# Designing a nanobody against an IS200-like transposase domain

The target is a bacterial Transposase IS200-like domain-containing protein.

Target sequence: MPSVRISKELASGIYYLTFTVRNWYYIFDRHNRFQILADSLKYCQKNKGVKIYAYVFMINHLHLIASGYDMIGFVRDFKRHTSKEMQNNIIATELGVLRLFDLGNGKYEFWSRTNMPKMIESEEYIIQKINYVHANPVRRQYVKKPEDWMWSSANPDSDIVIEPLVL

Starting nanobody (numbered sequentially, not by an antibody scheme): EVQLVESGGGTVQPGGSLRLSCEVSGTIFRFFAMGWDRQAPGKQRELVATIFSNGSTKYADSVKGRFAISRDKDKNTVYLEMNNLKPEDTAVYYCDVAYRGRIGGPLLSSWGQGTQVTVSS

Computed backbone of the complex, before any changes:
């Protein structure tokens, strides 16, 4: 089977990453679930060497532009940890939703299995992707300006540390 | 808003049977799953049985082979047939639905106030 995972040889580059909820269910916008995503990213910055250049949390997915010394490990650990935290949160707040993530045998799948990380190979493409990421909440009509979305690196009050892009 | 009303609970002896009903009303653009969960005294609430919009079903291991979930699409009603009841099945049984209320809306869950099932000798 072809691998869709970041190869070891490419682990050090800057990547555009998308994490999507199984079947695109809209679930992040309640019960403090955006904060689960943010806390996990901050943990990865402190303990996994992840540098974040841009991010946005949408109601059923998130986008990152990030680098690190072990991006394969980051992706694996972030998905595992957030899946467990989301499962616990859903059990406590709206158990019926958990039915939609049930694989059987007590196992649950929260994230879509398919990730196609895209290495960013030029300065122009990085800037283009940052602008695309920041524009996403405006395109989805959540807010009128990118900086008004609380869960975005475009927001000046973001408490996720954003690496300056030196070109 | 979606409302769910459970009925059919009661007291039975071990080995007995009950049929729970759940009438669902309100605005649903699309539902994804309906089902029953339960909470026994001093225990966490747990999923019991699920019926998905495509008609497939899933059950907790503790009730598999004894309980059967079904849906009357015309009456918007979900049923739980409970057979060979055991004292450990004693709990408040809740009906719930996972649904979307409008196009582009969030995934939501609603549940009723529950119905008591007591299995005692």
């Amino acid at each position: 089977m072809p691998s869709v995972r970041i190869s070891k040889e490419l682990a050090s580059g800057i990547y555009y990453l998308t994490f999507t909820v199984r079947n695109w269910y809209y679930i992040f916008d309640r019960h403090n679930r955006f904060q689960i995503l943010a806390d996990s990213l901050k943990y990865c910055q402190k303990n996994k060497g992840v540098k974040i250049y841009a991010y946005v949390f949408m109601i059923n997915h998130l986008h990152l532009i990030a680098s690190g010394y072990d991006m394969i490990g980051f992706v694996r650990d972030f998905k595992r940890h957030t899946s467990k935290e989301m499962q616990n949160n859903i059990i406590a707040t709206e158990l019926g939703v958990l039915r939609l993530f049930d694989l059987g045998n007590g196992k649950y799948e929260f994230w879509s299995r398919t990730n196609m990380p895209k290495m960013i190979e030029s300065e122009e493409y990085i800037i283009q992707k940052i602008n695309y990421v920041h524009a996403n909440p405006v395109r989805r009509q959540y807010v009128k300006k990118p900086e008004d979305w609380m869960w975005s690196s475009a927001n000046p009050d973001s408490d996720i540390v954003i690496e300056p892009l030196v070109l | 808003e979606v409302q769910l009303v459970e009925s059919g609970g009661g007291t039975v002896q071990p080995g007995g049977s009950l049929r729970l009903s759940c009438e669902v009303s309100g605005t649903i653009f699309r539902f994804f799953a309906m089902g029953w969960d339960r909470q026994a005294p001093g225990k966490q609430r747990e999923l019991v049985a699920t019926i998905f919009s495509n008609g497939s079903t899933k059950y907790a291991d503790s009730v598999k082979g004894r309980f059967a979930i079904s849906r009357d699409k015309d009456k918007n009603t979900v049923y739980l047939e409970m057979n060979n009841l055991k004292p450990e099945d004693t709990a408040v049984y809740y009906c719930d639905v996972a649904y979307r209320g409008r196009i582009g809306g969030p995934l939501l869950s609603s549940w009723g106030q529950g119905t008591q099932v007591t299995v005692s000798s």

Nothing here was measured: all structures and binding effects are computational predictions.

## CDR1 and CDR2

Step 1. In the starting design, the first template, CDR1's G35 grazes target R99 and CDR2's K58 hydrogen-bonds to the backbone of target D102. Is G35E+K58Y predicted to make the association less stable?

Result: Yes, far less stable, so the template stays. The variant has no reliable pose. Glutamate may not fit where glycine sat, and tyrosine removes a positive charge near an acidic residue, but the two effects cannot be separated.

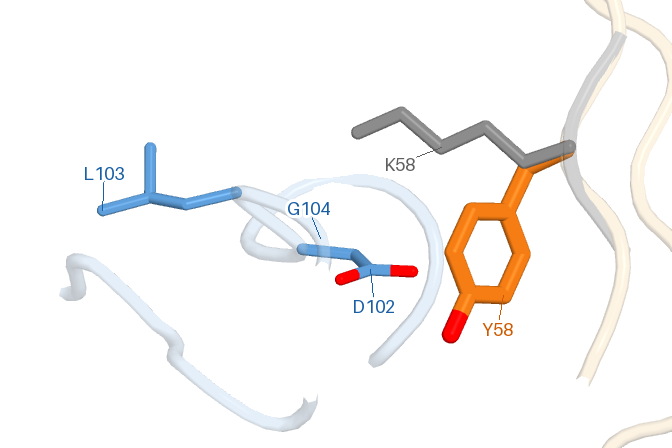
K58Y beside target D102, L103 and G104, laid onto the template's pose, with the old side chain gray, the new one orange and target residues blue. Throughout, dashed lines are the polar contacts of just the one model drawn; the text goes by what most predictions agree on, which may be fewer bonds.

## The CDR3 loop

Step 2. Binder L108 lightly touches target R30 and V97. If the L108W variant were made, would it be expected to lose grip?

Result: Yes, its predicted grip loosens, and the mutation is dropped. No dependable pose emerges, perhaps because tryptophan's large, rigid ring is hard to accommodate at this edge of the interface.

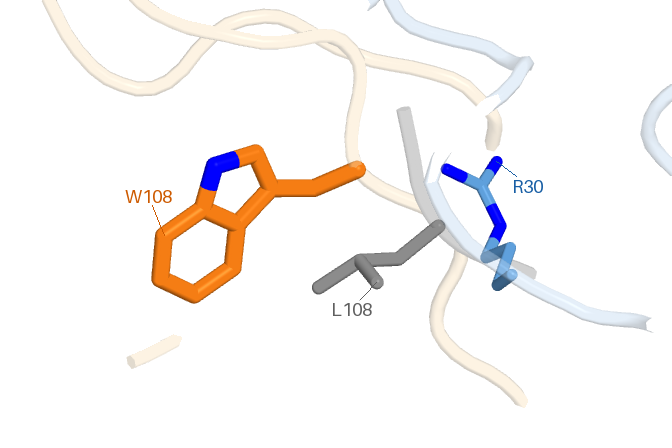
L108W beside target R30.

Step 3. L108E puts an acid in place of the same leucine near target R30 and V97. Would it be predicted to beat the template at binding?

Result: Probably not; they would be even, and leucine stays. E108 finds no lasting partner. Binder L107 loses its backbone hydrogen bonds to target Y26 and R30, while binder L47 gains contact with target L98. The leucine at 108 seems to contribute little in this pose.

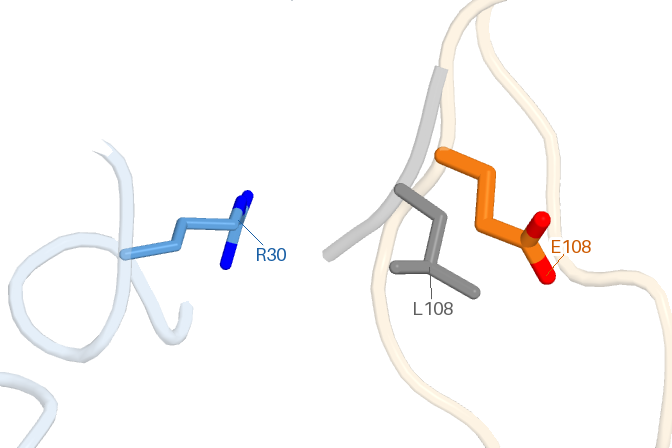
L108E beside target R30.

Step 4. Binder G104 only brushes target Y26. Which better describes the modelled G104D variant: a stronger binder than the template, or a weaker one?

Result: Neither; predicted binding is equivalent, and glycine is retained. Aspartate brushes Y26 just as lightly, suggesting a position exposed enough to take a charge without using it.

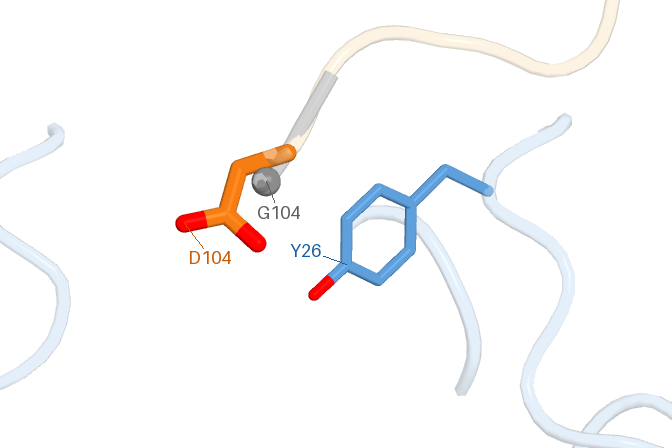
G104D beside target Y26.

## CDR2 and target R99

Step 5. F52 in CDR2 makes only glancing contact with target R99. Does F52Y make the predicted association less stable?

Result: No, it becomes more stable, and this variant becomes the template. Y52 hydrogen-bonds to the backbone of R99. Binder L47 also gains contact with target L98, while binder L107 loses its backbone bond to target Y26. The likely benefit is the hydroxyl, which adds a polar anchor while preserving the ring.

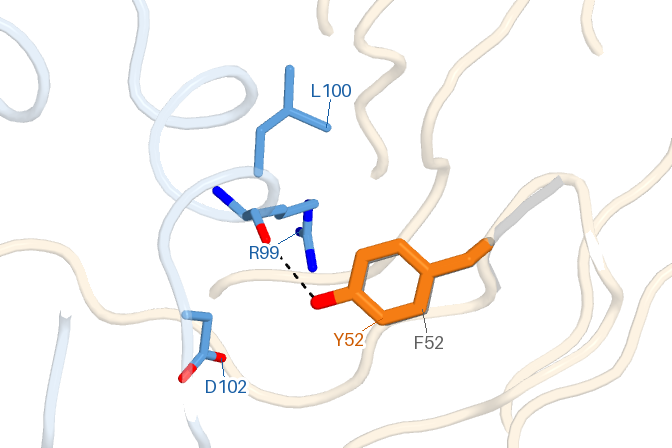
F52Y with target R99, L100 and D102.

Step 6. Binder Y52 now bonds to the backbone of target R99, and D96 in CDR3 forms a salt bridge with its side chain. Would a Y52D+D96H variant be expected to lose grip?

Result: Yes, its predicted grip loosens greatly, and both mutations are discarded. No trustworthy pose is found. Aspartate lacks tyrosine's reach and histidine lacks the negative charge, so two holds on R99 may fail together; neither mutation can be blamed alone.

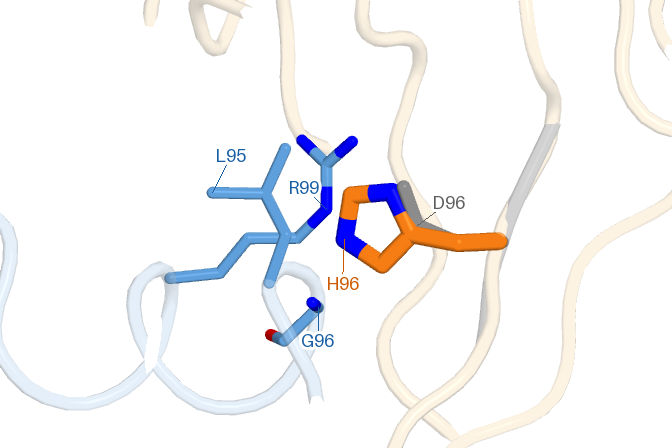
D96H near target L95, G96 and R99, laid onto the template's pose.

## CDR1 and CDR3

Step 7. In this template, binder L108 just reaches target V97. Assuming L108I were built, would it be predicted to bind better?

Result: Probably not; the two would be level, so the template is unchanged. I108 skims target R30, E94 and V97. Binder S109 gains contact with target G96, while binder L47 loses target L98. A similarly sized side chain apparently just reshuffles minor contacts.

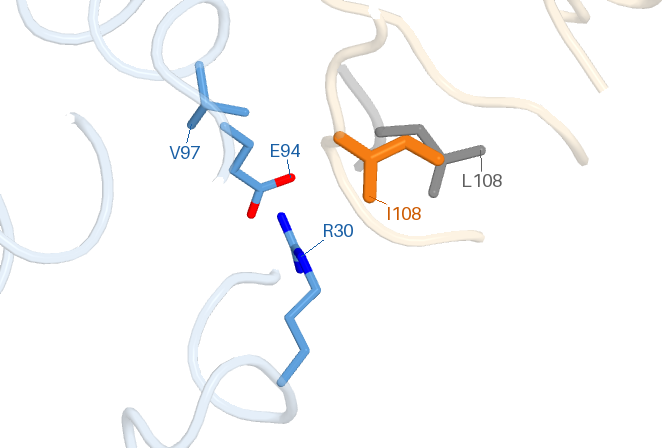
L108I with target R30, E94 and V97.

Step 8. F32 in CDR1 rests against target L100, and P106 in CDR3 grazes target R30. Is F32Y+P106G modelled as a stronger binder than the template, or a weaker one?

Result: A stronger one, and both mutations are carried forward. Y32 lies against target Y25 as well as L100, and G106 brushes target Y26. Binder S109 gains a hydrogen bond to target E94, while binder L107 loses its packing with Y25. Broader aromatic contact or a more flexible loop could explain the gain.

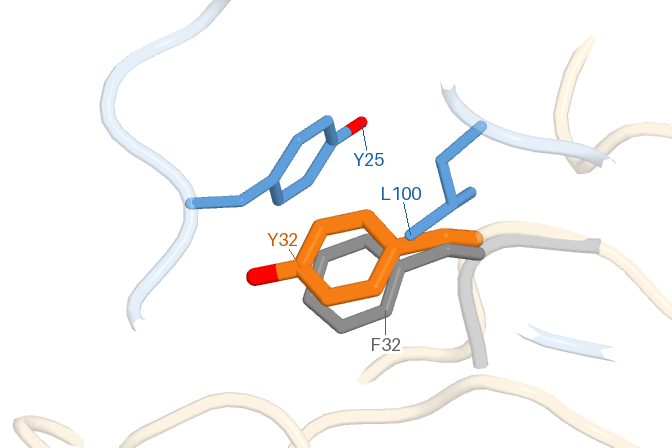
F32Y with target Y25 and L100.

Step 9. Binder G105 has no consistent contact with the target. Does G105E destabilize the modelled association?

Result: No, predicted stability is about the same, and the mutation is not kept. E105 has no consistent contact either and probably faces solvent.

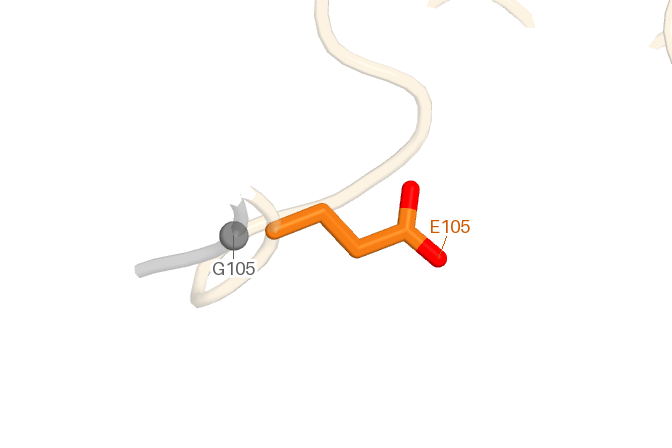
G105E, with no target residue close enough to draw.

Step 10. Binder G35 still sits at the fringe of target R99. If G35M were made, would the binder be expected to lose grip?

Result: Yes, its predicted grip loosens sharply, so glycine stays. The variant lacks a convincing pose. Together with the glutamate in step 1, this suggests there is no room for a long side chain here, whether charged or hydrophobic.

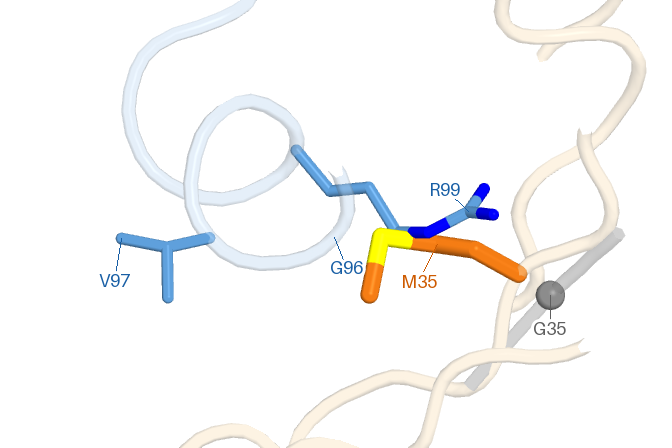
G35M near target G96, V97 and R99, laid onto the template's pose.

Step 11. Neither the binder's R30 in CDR1 nor its G101 in CDR3 keeps contact with the target. Would R30S+G101D be predicted to beat the template?

Result: Most likely, yes, and it becomes the new template. Neither new residue holds a contact, so the interface does not explain the gain. Reduced positive charge or altered loop shape might contribute, through either mutation.

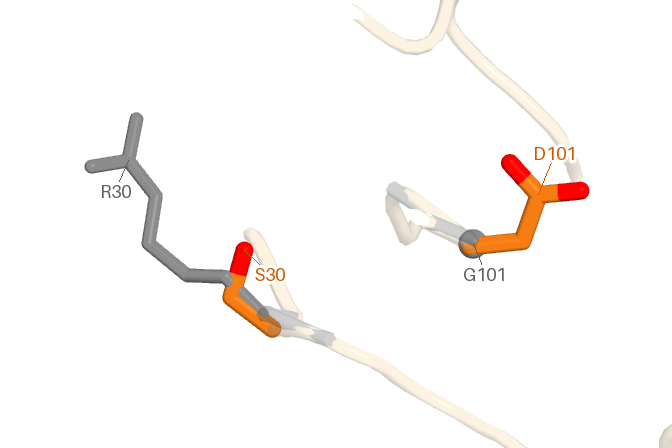
R30S+G101D, with no target residue close enough to draw.

## The surface around target R99

Step 12. Binder D96 still forms its salt bridge with target R99. Which better describes D96I in the predictions: a stronger binder or a weaker one?

Result: A stronger binder, and the mutation joins the template. The pose shifts: I96 packs against R99, and framework D37 leaves target L95 to take over the salt bridge. Binder Y32 moves from target Y25 to pack and hydrogen-bond with target N23, and binder A33 loses contact with R99. Arginine has a hydrocarbon stem as well as a charged tip, and this arrangement plausibly suits both.

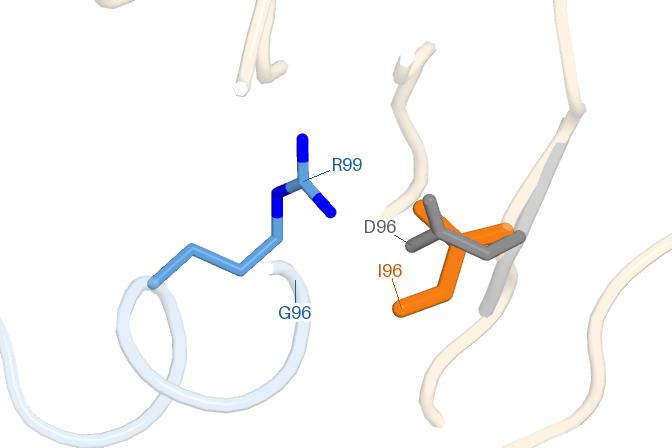
D96I with target G96 and R99, the old binder laid onto the new pose.

Step 13. T50 in CDR2 both hydrogen-bonds to and packs against target R99, while binder L108 now leans on target Y26. Is T50I+L108F predicted to make the association less stable?

Result: Yes, much less stable, and neither mutation is kept. No reliable pose remains. Isoleucine removes the hydrogen-bonding hydroxyl, and phenylalanine may crowd position 108 as tryptophan seemed to. Either or both could be responsible.

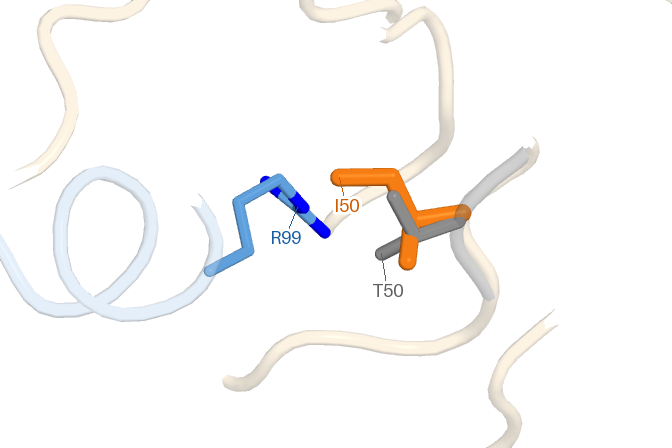
T50I beside target R99, laid onto the template's pose.

Step 14. Binder I96 lies against target R99. Would an I96H variant be expected to lose grip?

Result: Yes, its predicted grip loosens, so isoleucine stays. H96 still packs against R99 and even adds a hydrogen bond to it. That bond apparently does not repay the cost of enclosing a polar ring where a nonpolar side chain fits.

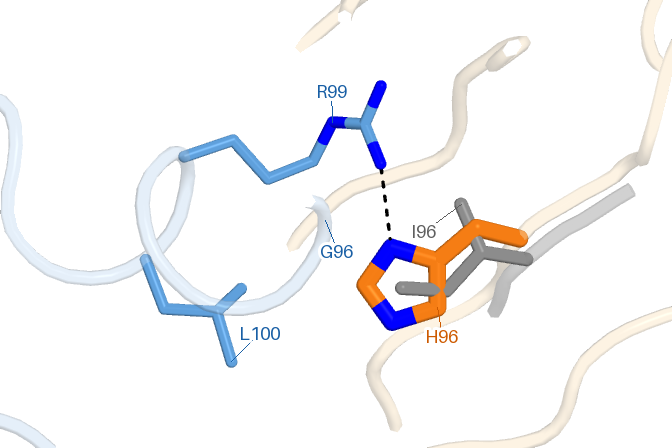
I96H with target G96, R99 and L100.

Step 15. I96A trims the isoleucine that rests on target R99 to a methyl group. Would it be predicted to outdo the template?

Result: Probably not; it would fall far short, and it is set aside. A96 hardly reaches R99, and the pose shifts. Binder Y32 returns from target N23 to Y25, and binder L47 loses target G96. Binder A33 and R45 gain contact with target R99 and L95, respectively. Position 96 seems to need enough bulk to fill the space, as well as nonpolar character.

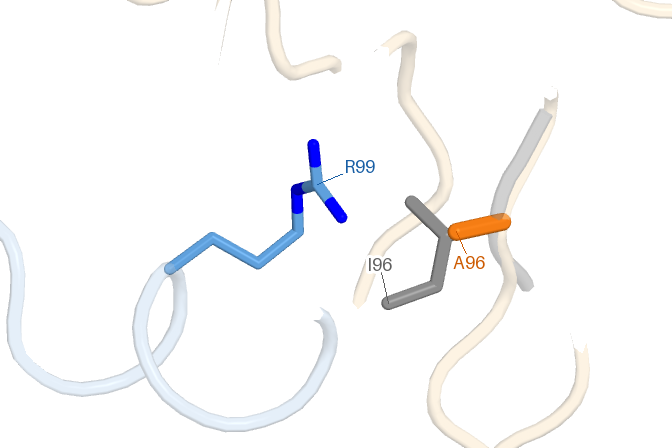
I96A beside target R99, the old binder laid onto the new pose.

## CDR3 and the target's N23–Y26 loop

Step 16. Binder L107 nestles against target N23, Y25 and L100, and its backbone hydrogen-bonds to those of target W24 and Y26. Is L107I modelled as a stronger binder or a weaker one?

Result: A much weaker one, so leucine is retained. I107 keeps the backbone bonds and the contacts with N23 and Y25 but misses L100. Binder L47 loses target R99, and binder R100 loses its bond to the N23 backbone, though binder I96 gains target G96. Isoleucine branches closer to the backbone, which probably keeps it from filling the site as leucine does.

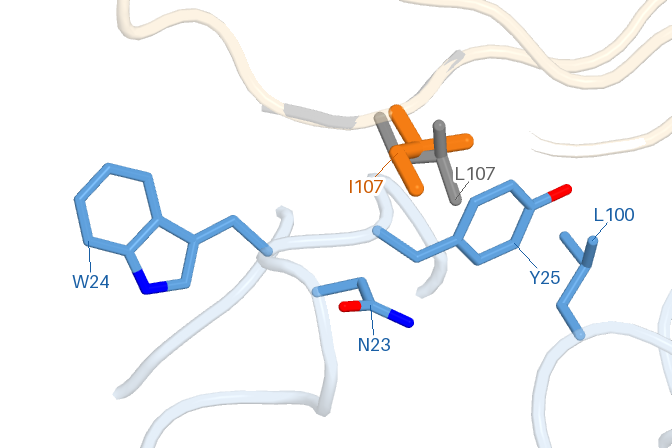
L107I with target N23, W24, Y25 and L100.

Step 17. L107R places a long, charged side chain at that same site among target N23, Y25 and L100. Does it make the predicted association less stable?

Result: Yes, far less stable, and the template stands. No credible pose is found. Arginine probably matches neither the shape nor the largely nonpolar character of the site.

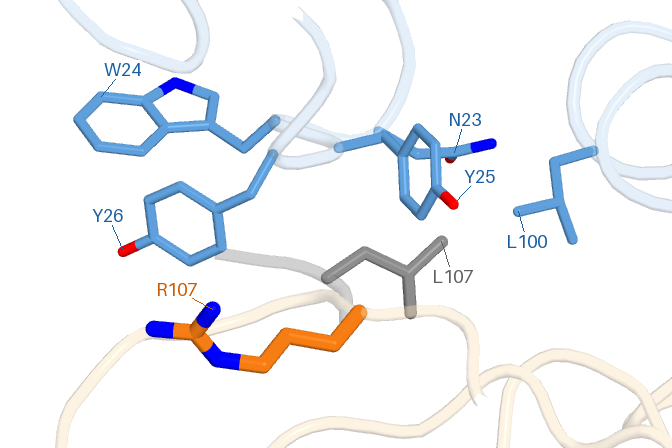
L107R near target N23, W24, Y25, Y26 and L100, laid onto the template's pose.

## The complete interface

The best design is the template from step 12, carrying R30S+F32Y+F52Y+D96I+G101D+P106G. It is predicted to bind far better than the starting nanobody, with a confidently modelled interface.

Final sequence: EVQLVESGGGTVQPGGSLRLSCEVSGTIFSFYAMGWDRQAPGKQRELVATIYSNGSTKYADSVKGRFAISRDKDKNTVYLEMNNLKPEDTAVYYCIVAYRDRIGGGLLSSWGQGTQVTVSS

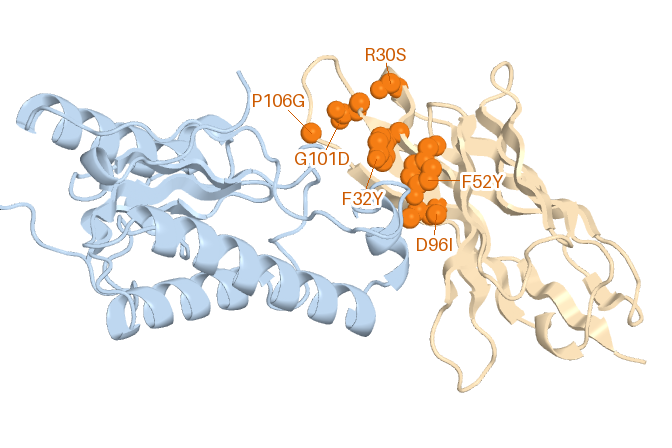
The whole final complex, with the target pale blue, the binder pale orange and the side chains that differ from the start as orange spheres.

What does this target want from a binder? The predictions favor surrounding target R99 with mixed chemistry. Binder D37 supplies the salt bridge, T50 and the W36 backbone supply hydrogen bonds, and the Y52 hydroxyl reaches R99's backbone. Nonpolar packing comes from binder L47 and I96, with isoleucine preferred over aspartate, histidine and alanine at 96.

At the target's N23–Y26 loop and L100, the predictions favor leucine at binder 107, whose side chain spans both while its backbone pairs with the loop. An aromatic residue at binder 32 also bridges the two, with tyrosine hydrogen-bonding to N23. At the margins, binder K58 pairs with target D102, and binder W111 covers target E94, G96 and V97.

The predictions argue against long side chains at binder 35, isoleucine or arginine at 107, and bulky rings at 108. Acids at binder 104, 105 and 108 are tolerated where tried, but bring no predicted gain.